The target is a helix-turn-helix protein from Hyphomicrobiales.

Target sequence: MSKLTAFAKFRPSSGMTLDAVAEIFNVDRKTILRWETGETPLPLKRMGEFERVTGFPPHELRPDLASIFGPPTSRPSKLEKTA

Starting binder sequence: SPDGADPEEHAEITKALKEIRKHPKGAVDKVAALVEKFPDYAFFILHKLIHNFVPEEEKKKEINKLKEVDQSEEKPKLNKELIAELRKIIEAMG

Predicted complex (target, then binder):
Amino acid sequence: MSKLTAFAKFRPSSGMTLDAVAEIFNVDRKTILRWETGETPLPLKRMGEFERVTGFPPHELRPDLASIFGPPTSRPSKLEKTA
Amino acid sequence: SPDGADPEEHAEITKALKEIRKHPKGAVDKVAALVEKFPDYAFFILHKLIHNFVPEEEKKKEINKLKEVDQSEEKPKLNKELIAELRKIIEAMG
């Protein structure tokens, strides 16, 4: 699945249970599984929370939107094609 | 997507940010308008502005400020102040 994100690494690397992560984000366990597999994309409204809890920046949490992020001094528009 | 954001709002925001990247002149003004229209997405929108247009040596500082603003009860006011700071940084760097 090309939908996998850095979020999939958070729970295994942290050693937390599925229930513990679900409680942190106040969602159902199935929601955590959907986020980890990429079945459901991480909601942009909660991006600050995802970055605070996991430490991963938004472009690693939503790589489908990484084409909008530029490298720090890169010229715009070189990656105009669909990511 | 039961736990995702509104797909139409996501599409509008990402389209606008793509156009800002293609035509970076006036990016701060366009971002300010997007934050006003979509205040719930302010963190994401401002993070992309910083990532795209702030010099690397100042990026971490501005991201940390964004994180503090995101947790504040005065978020609308502090977002406006952060946007004003970002304007100075981005317009001075060209």
């Amino acid at each position: 699945m090309s939908k996998l994100t850095a979020f999939a690494k958070f729970r295994p690397s942290s050693g937390m249970t599925l229930d513990a992560v679900a409680e942190i984000f106040n969602v159902d366990r199935k929601t955590i599984l959907r986020w980890e597999t990429g079945e459901t994309p991480l909601p942009l409204k909660r991006m600050g929370e995802f970055e605070r809890v996991t430490g991963f920046p938004p472009h690693e949490l939503r790589p489908d939107l990484a084409s909008i992020f530029g490298p720090p001094t890169s010229r715009p528009s070189k990656l105009e094609k669909t990511a | 997507s039961p736990d995702g954001a509104d797909p139409e709002e996501h599409a509008e925001i990402t389209k606008a940010l793509k156009e800002i990247r293609k035509h970076p002149k006036g990016a701060v003004d366009k971002v300010a308008a997007l934050v006003e229209k979509f205040p719930d997405y302010a963190f994401f929108i401002l993070h992309k502005l910083i990532h795209n247009f702030v010099p690397e040596e100042e990026k971490k500082k501005e991201i940390n400020k964004l994180k503090e603003v995101d947790q504040s009860e005065e978020k609308p006011k502090l977002n406006k102040e952060l946007i004003a700071e970002l304007r100075k940084i981005i317009e001075a760097m060209g």

All structures and outcomes described here are computed predictions, plausible but untested by experiment.

The first step applies E9A, R21N, F43K and I63A to the starting design and gives a far poorer predicted binder, with no reliable placement on the target. Originally, the binder's Arg21 (helix 1) hydrogen-bonds to the backbone of target Ser67, and its Phe43 (helix 3) lies against target Met47, Gly48 and Glu51. Binder Glu9 and Ile63 only graze the surface, so the swaps at 21 and 43 are the likelier causes.

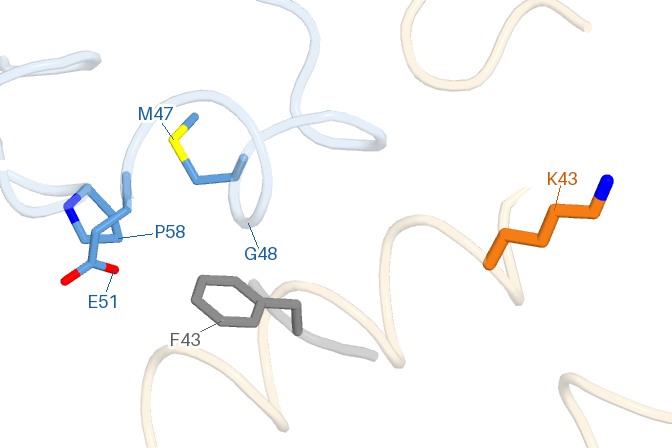
F43K overlaid on the earlier pose near target Met47, Gly48 and Glu51, with the old side chain gray, the new one orange and target residues blue. Only one of the repeated predictions is pictured each time, with dashes for its possible hydrogen bonds; the text goes by what most predictions agree on, which may be fewer bonds.

G4L with E56H is predicted to be deleterious, leaving the start as the incumbent. The binder's Gly4, in a loop, skims target Thr40, Pro41 and Pro43, and its Glu56 (helix 4) skims target Pro72. Such light contacts do not explain why the pose becomes uncertain.

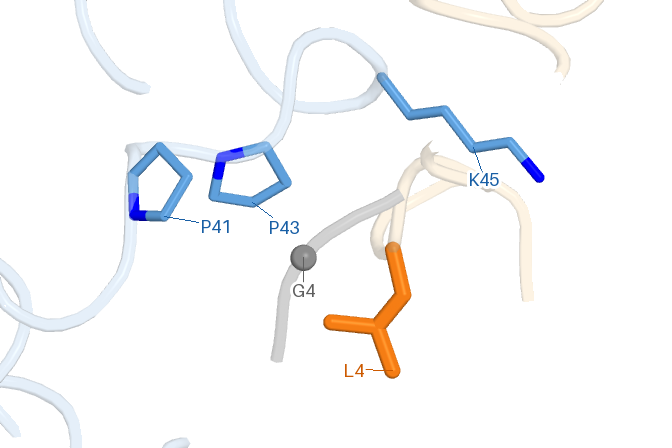
G4L overlaid on the earlier pose, beside target Pro41, Pro43 and Lys45.

R21M alone makes a far poorer predicted binder. Methionine is long and flexible like arginine but cannot donate a side-chain hydrogen bond to the backbone of target Ser67. No dependable pose remains, which suggests that this polar link helps position helix 1.

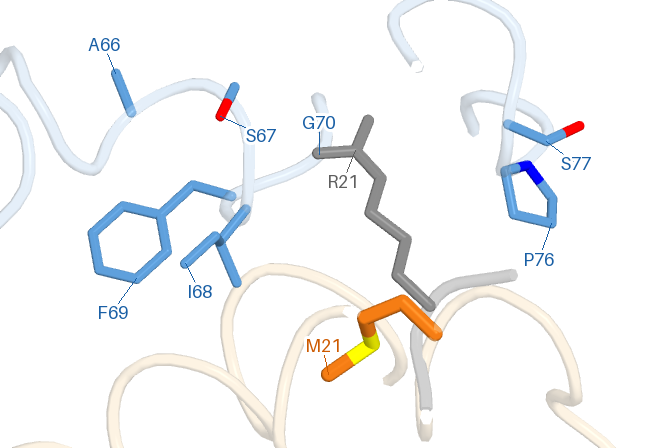
R21M overlaid on the earlier pose, near target Ser67 and Ile68.

The pair F43R and E56R is predicted to be strongly deleterious. The variant cannot be placed with confidence, plausibly because a charged group replaces the ring covering target Met47 and Gly48, although position 56 may contribute.

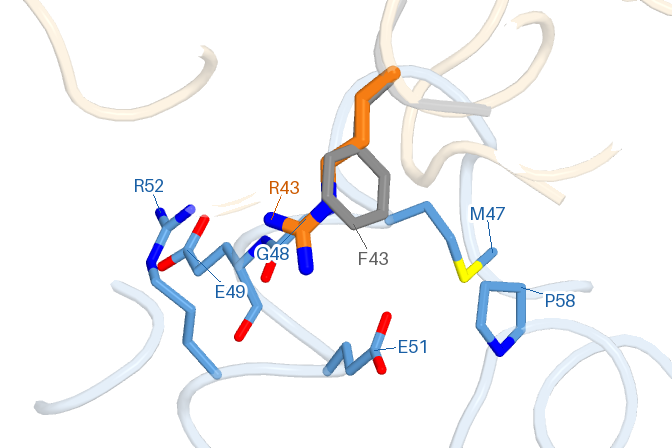
F43R overlaid on the earlier pose, facing target Met47, Gly48 and Glu51.

Combining T14M, Y41L, I63Y and D70T yields a much poorer predicted binder with no settled pose. In the incumbent, Thr14 rests on target Ile68, the loop residue Tyr41 covers target Leu44 and Lys45, and Asp70 forms a salt bridge with target Arg52. The step removes both the ring and the charge while enlarging positions 14 and 63, so no single swap can be blamed.

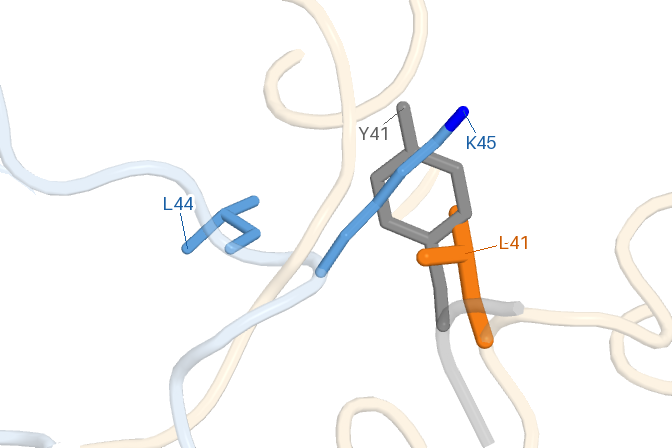
Y41L overlaid on the earlier pose, beside target Leu44 and Lys45.

F43M with K48Y is predicted to be about neutral and is not kept. On binder helix 3, Met43 makes no lasting contact, while Tyr48 reaches target Phe69 as well as the Ile68 that lysine touched. The pose shifts: binder His51 gains a hydrogen bond to the backbone of target Phe69, and binder Lys67 loses its salt bridge to target Glu51. Gains and losses may cancel.

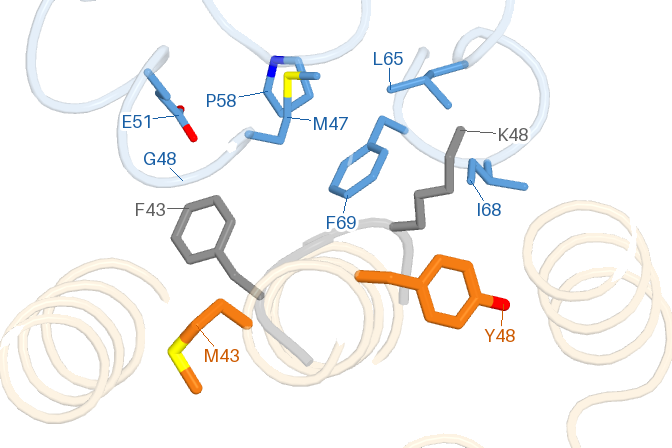
K48Y and F43M with target Met47, Gly48, Ile68 and Phe69.

The next step, E9W, H10V, H47Y and Q71W, gives a far poorer predicted binder. Beforehand, binder His10, His47 and Gln71 sit against target Leu44, Pro58 and Arg52, respectively. The larger aromatic side chains may crowd the interface, but the pose is too uncertain to show this.

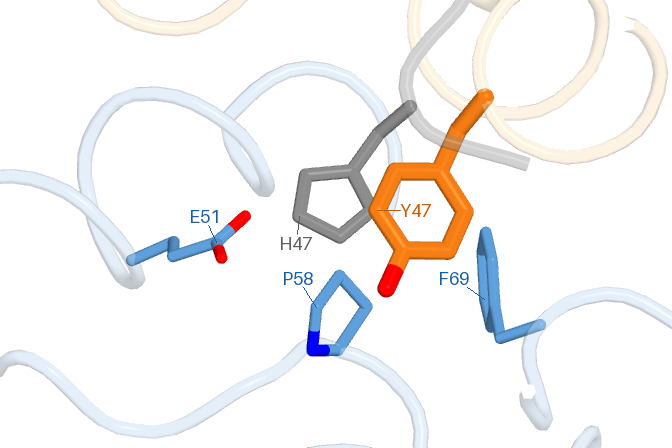
H47Y with target Glu51, Pro58 and Phe69.

Together, F43E and K67E are predicted to be highly deleterious, and no credible pose emerges. One swap puts a carboxylate where the binder's ring met target Met47. The other reverses the charge that paired helix 4 with target Glu51, which could now repel both new glutamates.

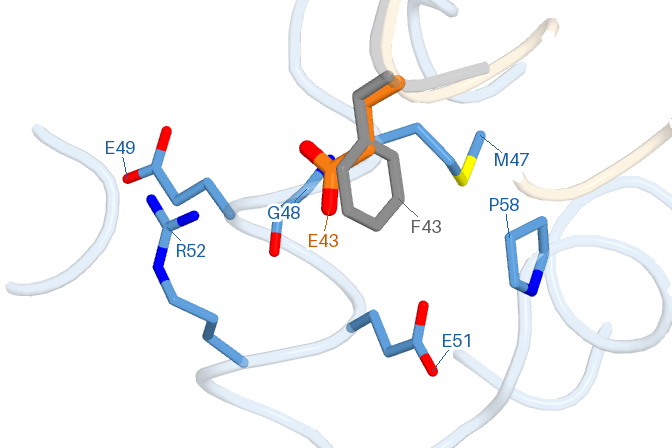
F43E overlaid on the earlier pose, near target Met47, Gly48 and Glu51.

H10E with G94Q produces a far better predicted binder, which becomes the incumbent. Where the binder's His10 (helix 1) simply leaned on target Leu44, Glu10 also hydrogen-bonds to that residue's backbone and forms a salt bridge with target Arg62. A carboxylate suits a site offering both a backbone amide and a positive charge. Binder Asp3 adds polar links to target Arg34 and Thr40, and binder Ala5 meets target Pro43. Position 94 has no stable contact before or after, so H10E is the likelier contributor.

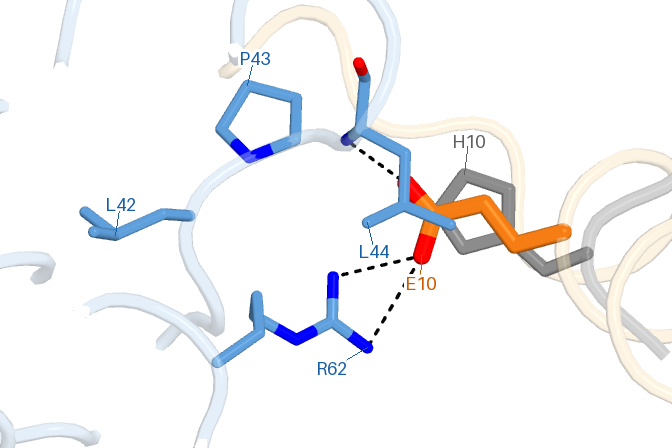
H10E with target Leu42, Pro43, Leu44 and Arg62.

M93N is predicted to be beneficial and is carried forward. Neither side chain at this helix 5 position holds a target contact. Binder Asp3 settles against target Arg34, and binder Arg21 trades target Gly70 for Thr73, but these small changes do not clearly explain the gain.

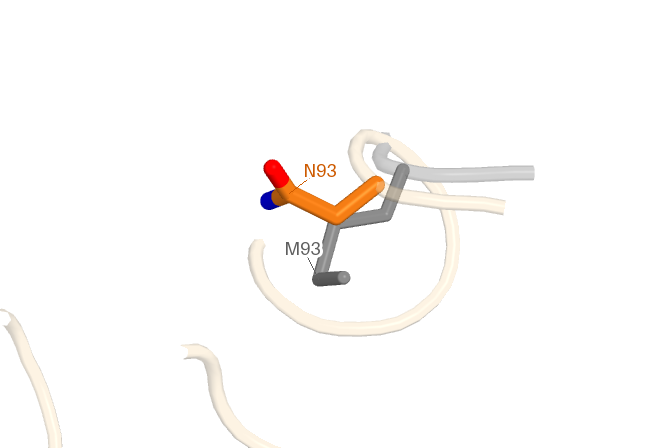
M93N, with no target residue near enough to draw.

With R21W, Y41D, H47Y and Q71E, the design is a much poorer predicted binder and has no trustworthy pose. The swaps remove the arginine bonded to the backbone of target Ser67 and Pro71, and put a charge where a ring covered target Leu44. They also alter the partners of target Pro58 and Arg52. Given R21M, the arginine's loss might be enough by itself.

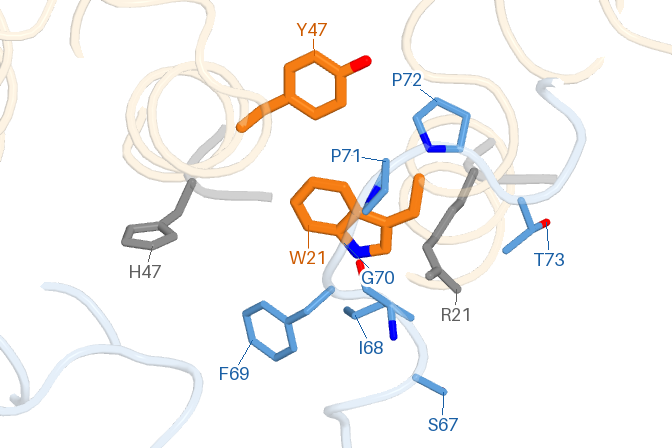
R21W and H47Y overlaid on the earlier pose, along target Ser67 to Thr73.

Y41H plus F44R is predicted to be strongly deleterious. The binder's Phe44 (helix 3) nestles among target Leu44, Met47 and Leu65, a nonpolar patch ill suited to arginine, and histidine offers a smaller ring at neighboring position 41. Either change could account for the lack of a clear pose.

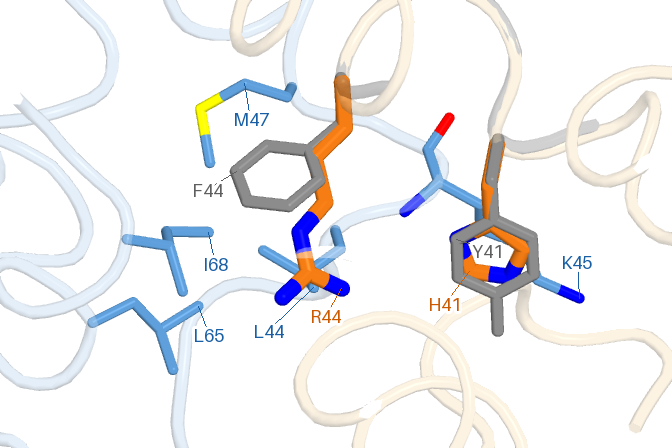
F44R and Y41H overlaid on the earlier pose, near target Leu44, Lys45, Met47 and Leu65.

The set T14I, K48F, H51M and V69A gives a better predicted binder, and all four swaps enter the incumbent. Binder Ile14 touches target Leu44 in addition to Leu65. Binder Phe48 takes over lysine's contacts with target Ile68 and Phe69, while binder Met51 stays on Phe69 but gives up a hydrogen bond to the backbone of target Gly70. Binder position 69 makes no lasting contact. Better matching of nonpolar surfaces probably explains the gain, though no swap is isolated.

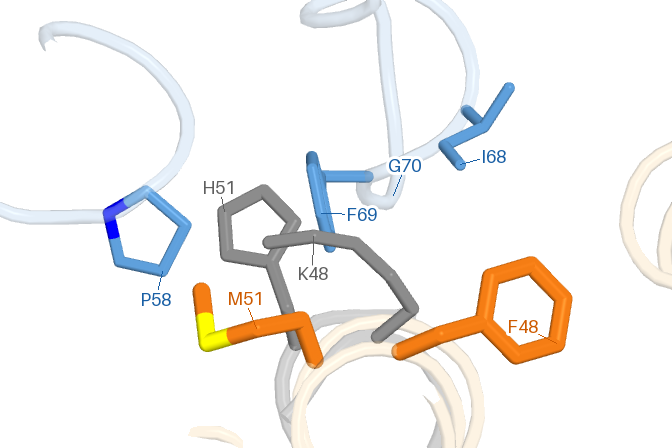
K48F and H51M with target Pro58, Ile68, Phe69 and Gly70.

G4D is predicted to be neutral and is not adopted. Glycine only brushed target Pro43, whereas binder Asp4 forms a salt bridge with target Arg34. Binder Asp3, however, leaves target Arg34 and Thr31 for Val27 and Arg46, so the loop appears mainly to exchange partners.

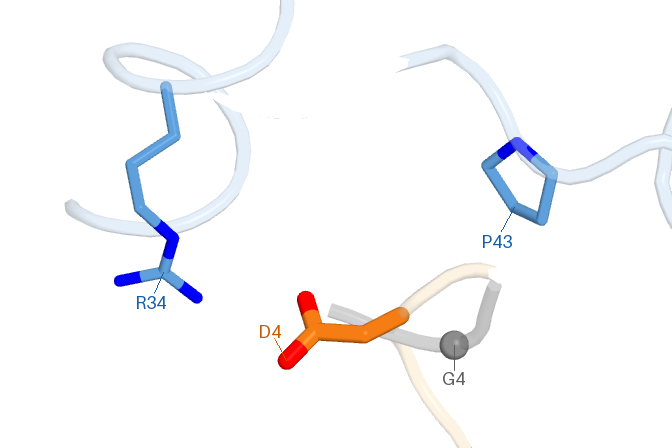
G4D with target Arg34 and Pro43.

F48M makes a comparable predicted binder, and the incumbent stands. Methionine keeps the contact with target Ile68, but binder positions 48 and 52 no longer rest on target Phe69. An aromatic ring thus seems dispensable here.

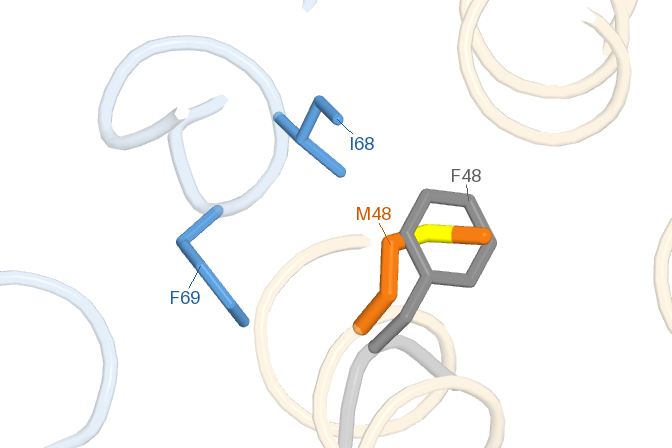
F48M with target Ile68 and Phe69.

The charge reversal E9R is predicted to be neutral and is set aside. The binder's Glu9 (helix 1) hardly reaches target Lys45, and Arg9 finds no regular partner, as expected for a peripheral position.

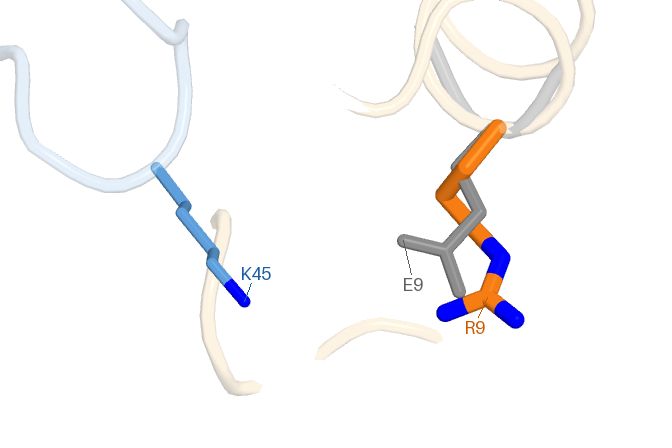
E9R with target Lys45.

A step combining D3Y, I14L, N52Y and K67N gives a poorer predicted binder. Binder Asp3 had hydrogen bonds to target Thr31 and Thr40 and a salt bridge to Arg34, whereas Tyr3 makes only a backbone hydrogen bond to target Trp35. Binder Asn67 bonds to target Arg52 in place of the salt bridge with Glu51. In the shifted pose, binder Leu14 trades target Leu65 for Phe69, and binder Tyr52 extends to target Pro71 and Pro72. The new packing apparently fails to offset the lost polar links.

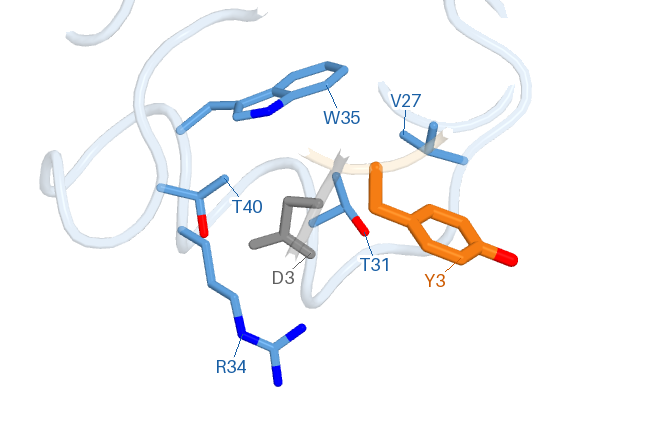
D3Y with target Thr31, Arg34, Trp35 and Thr40.

E10M is predicted to be strongly deleterious. Methionine still lies against target Leu44, but the hydrogen bond to its backbone and the salt bridge to target Arg62 are gone. This single swap implies that the value of binder Glu10 lies chiefly in its carboxylate.

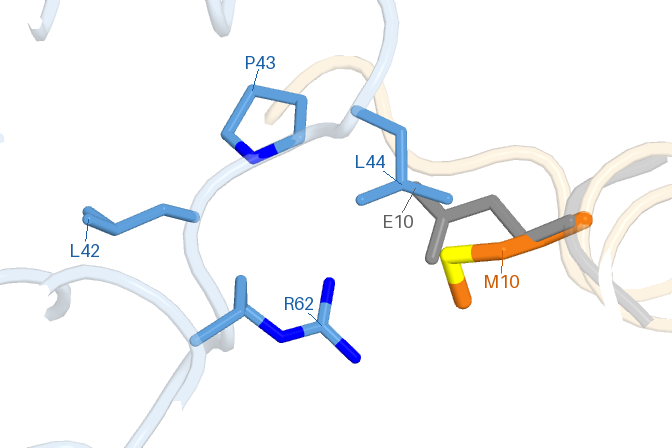
E10M with target Leu42, Pro43, Leu44 and Arg62.

The best design overall carries H10E, T14I, K48F, H51M, V69A, M93N and G94Q. It is a far better predicted binder than the start, with a confidently modelled interface.

Final binder sequence: SPDGADPEEEAEIIKALKEIRKHPKGAVDKVAALVEKFPDYAFFILHFLIMNFVPEEEKKKEINKLKEADQSEEKPKLNKELIAELRKIIEANQ

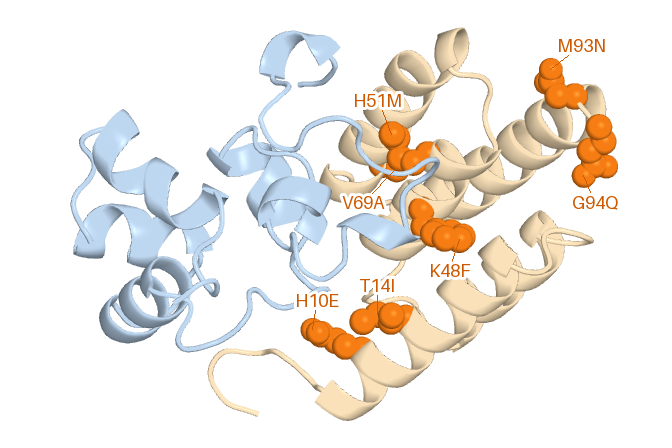
The final complex, with the target pale blue, the binder pale orange and side chains that differ from the start as orange spheres.

Against this target, the predictions favor a nonpolar core bordered by specific polar links. The clearest preferences in the binder are glutamate at 10, for the target's Leu44 backbone and Arg62, and arginine at 21, for its Ser67 backbone. Binder Tyr41, Phe43 and Phe44, with nonpolar side chains at 14, 17, 48 and 51, cover target Leu44, Met47, Leu65, Ile68 and Phe69. Either phenylalanine or methionine serves at 48. At the rim, binder Asp3, Lys67 and Asp70 complement target Arg34, Glu51 and Arg52, although support for these and for most of the core comes from combined swaps. The predictions argue against charges at binder positions 41, 43 and 44, and against replacing Glu10 or Arg21 with a side chain that can only pack.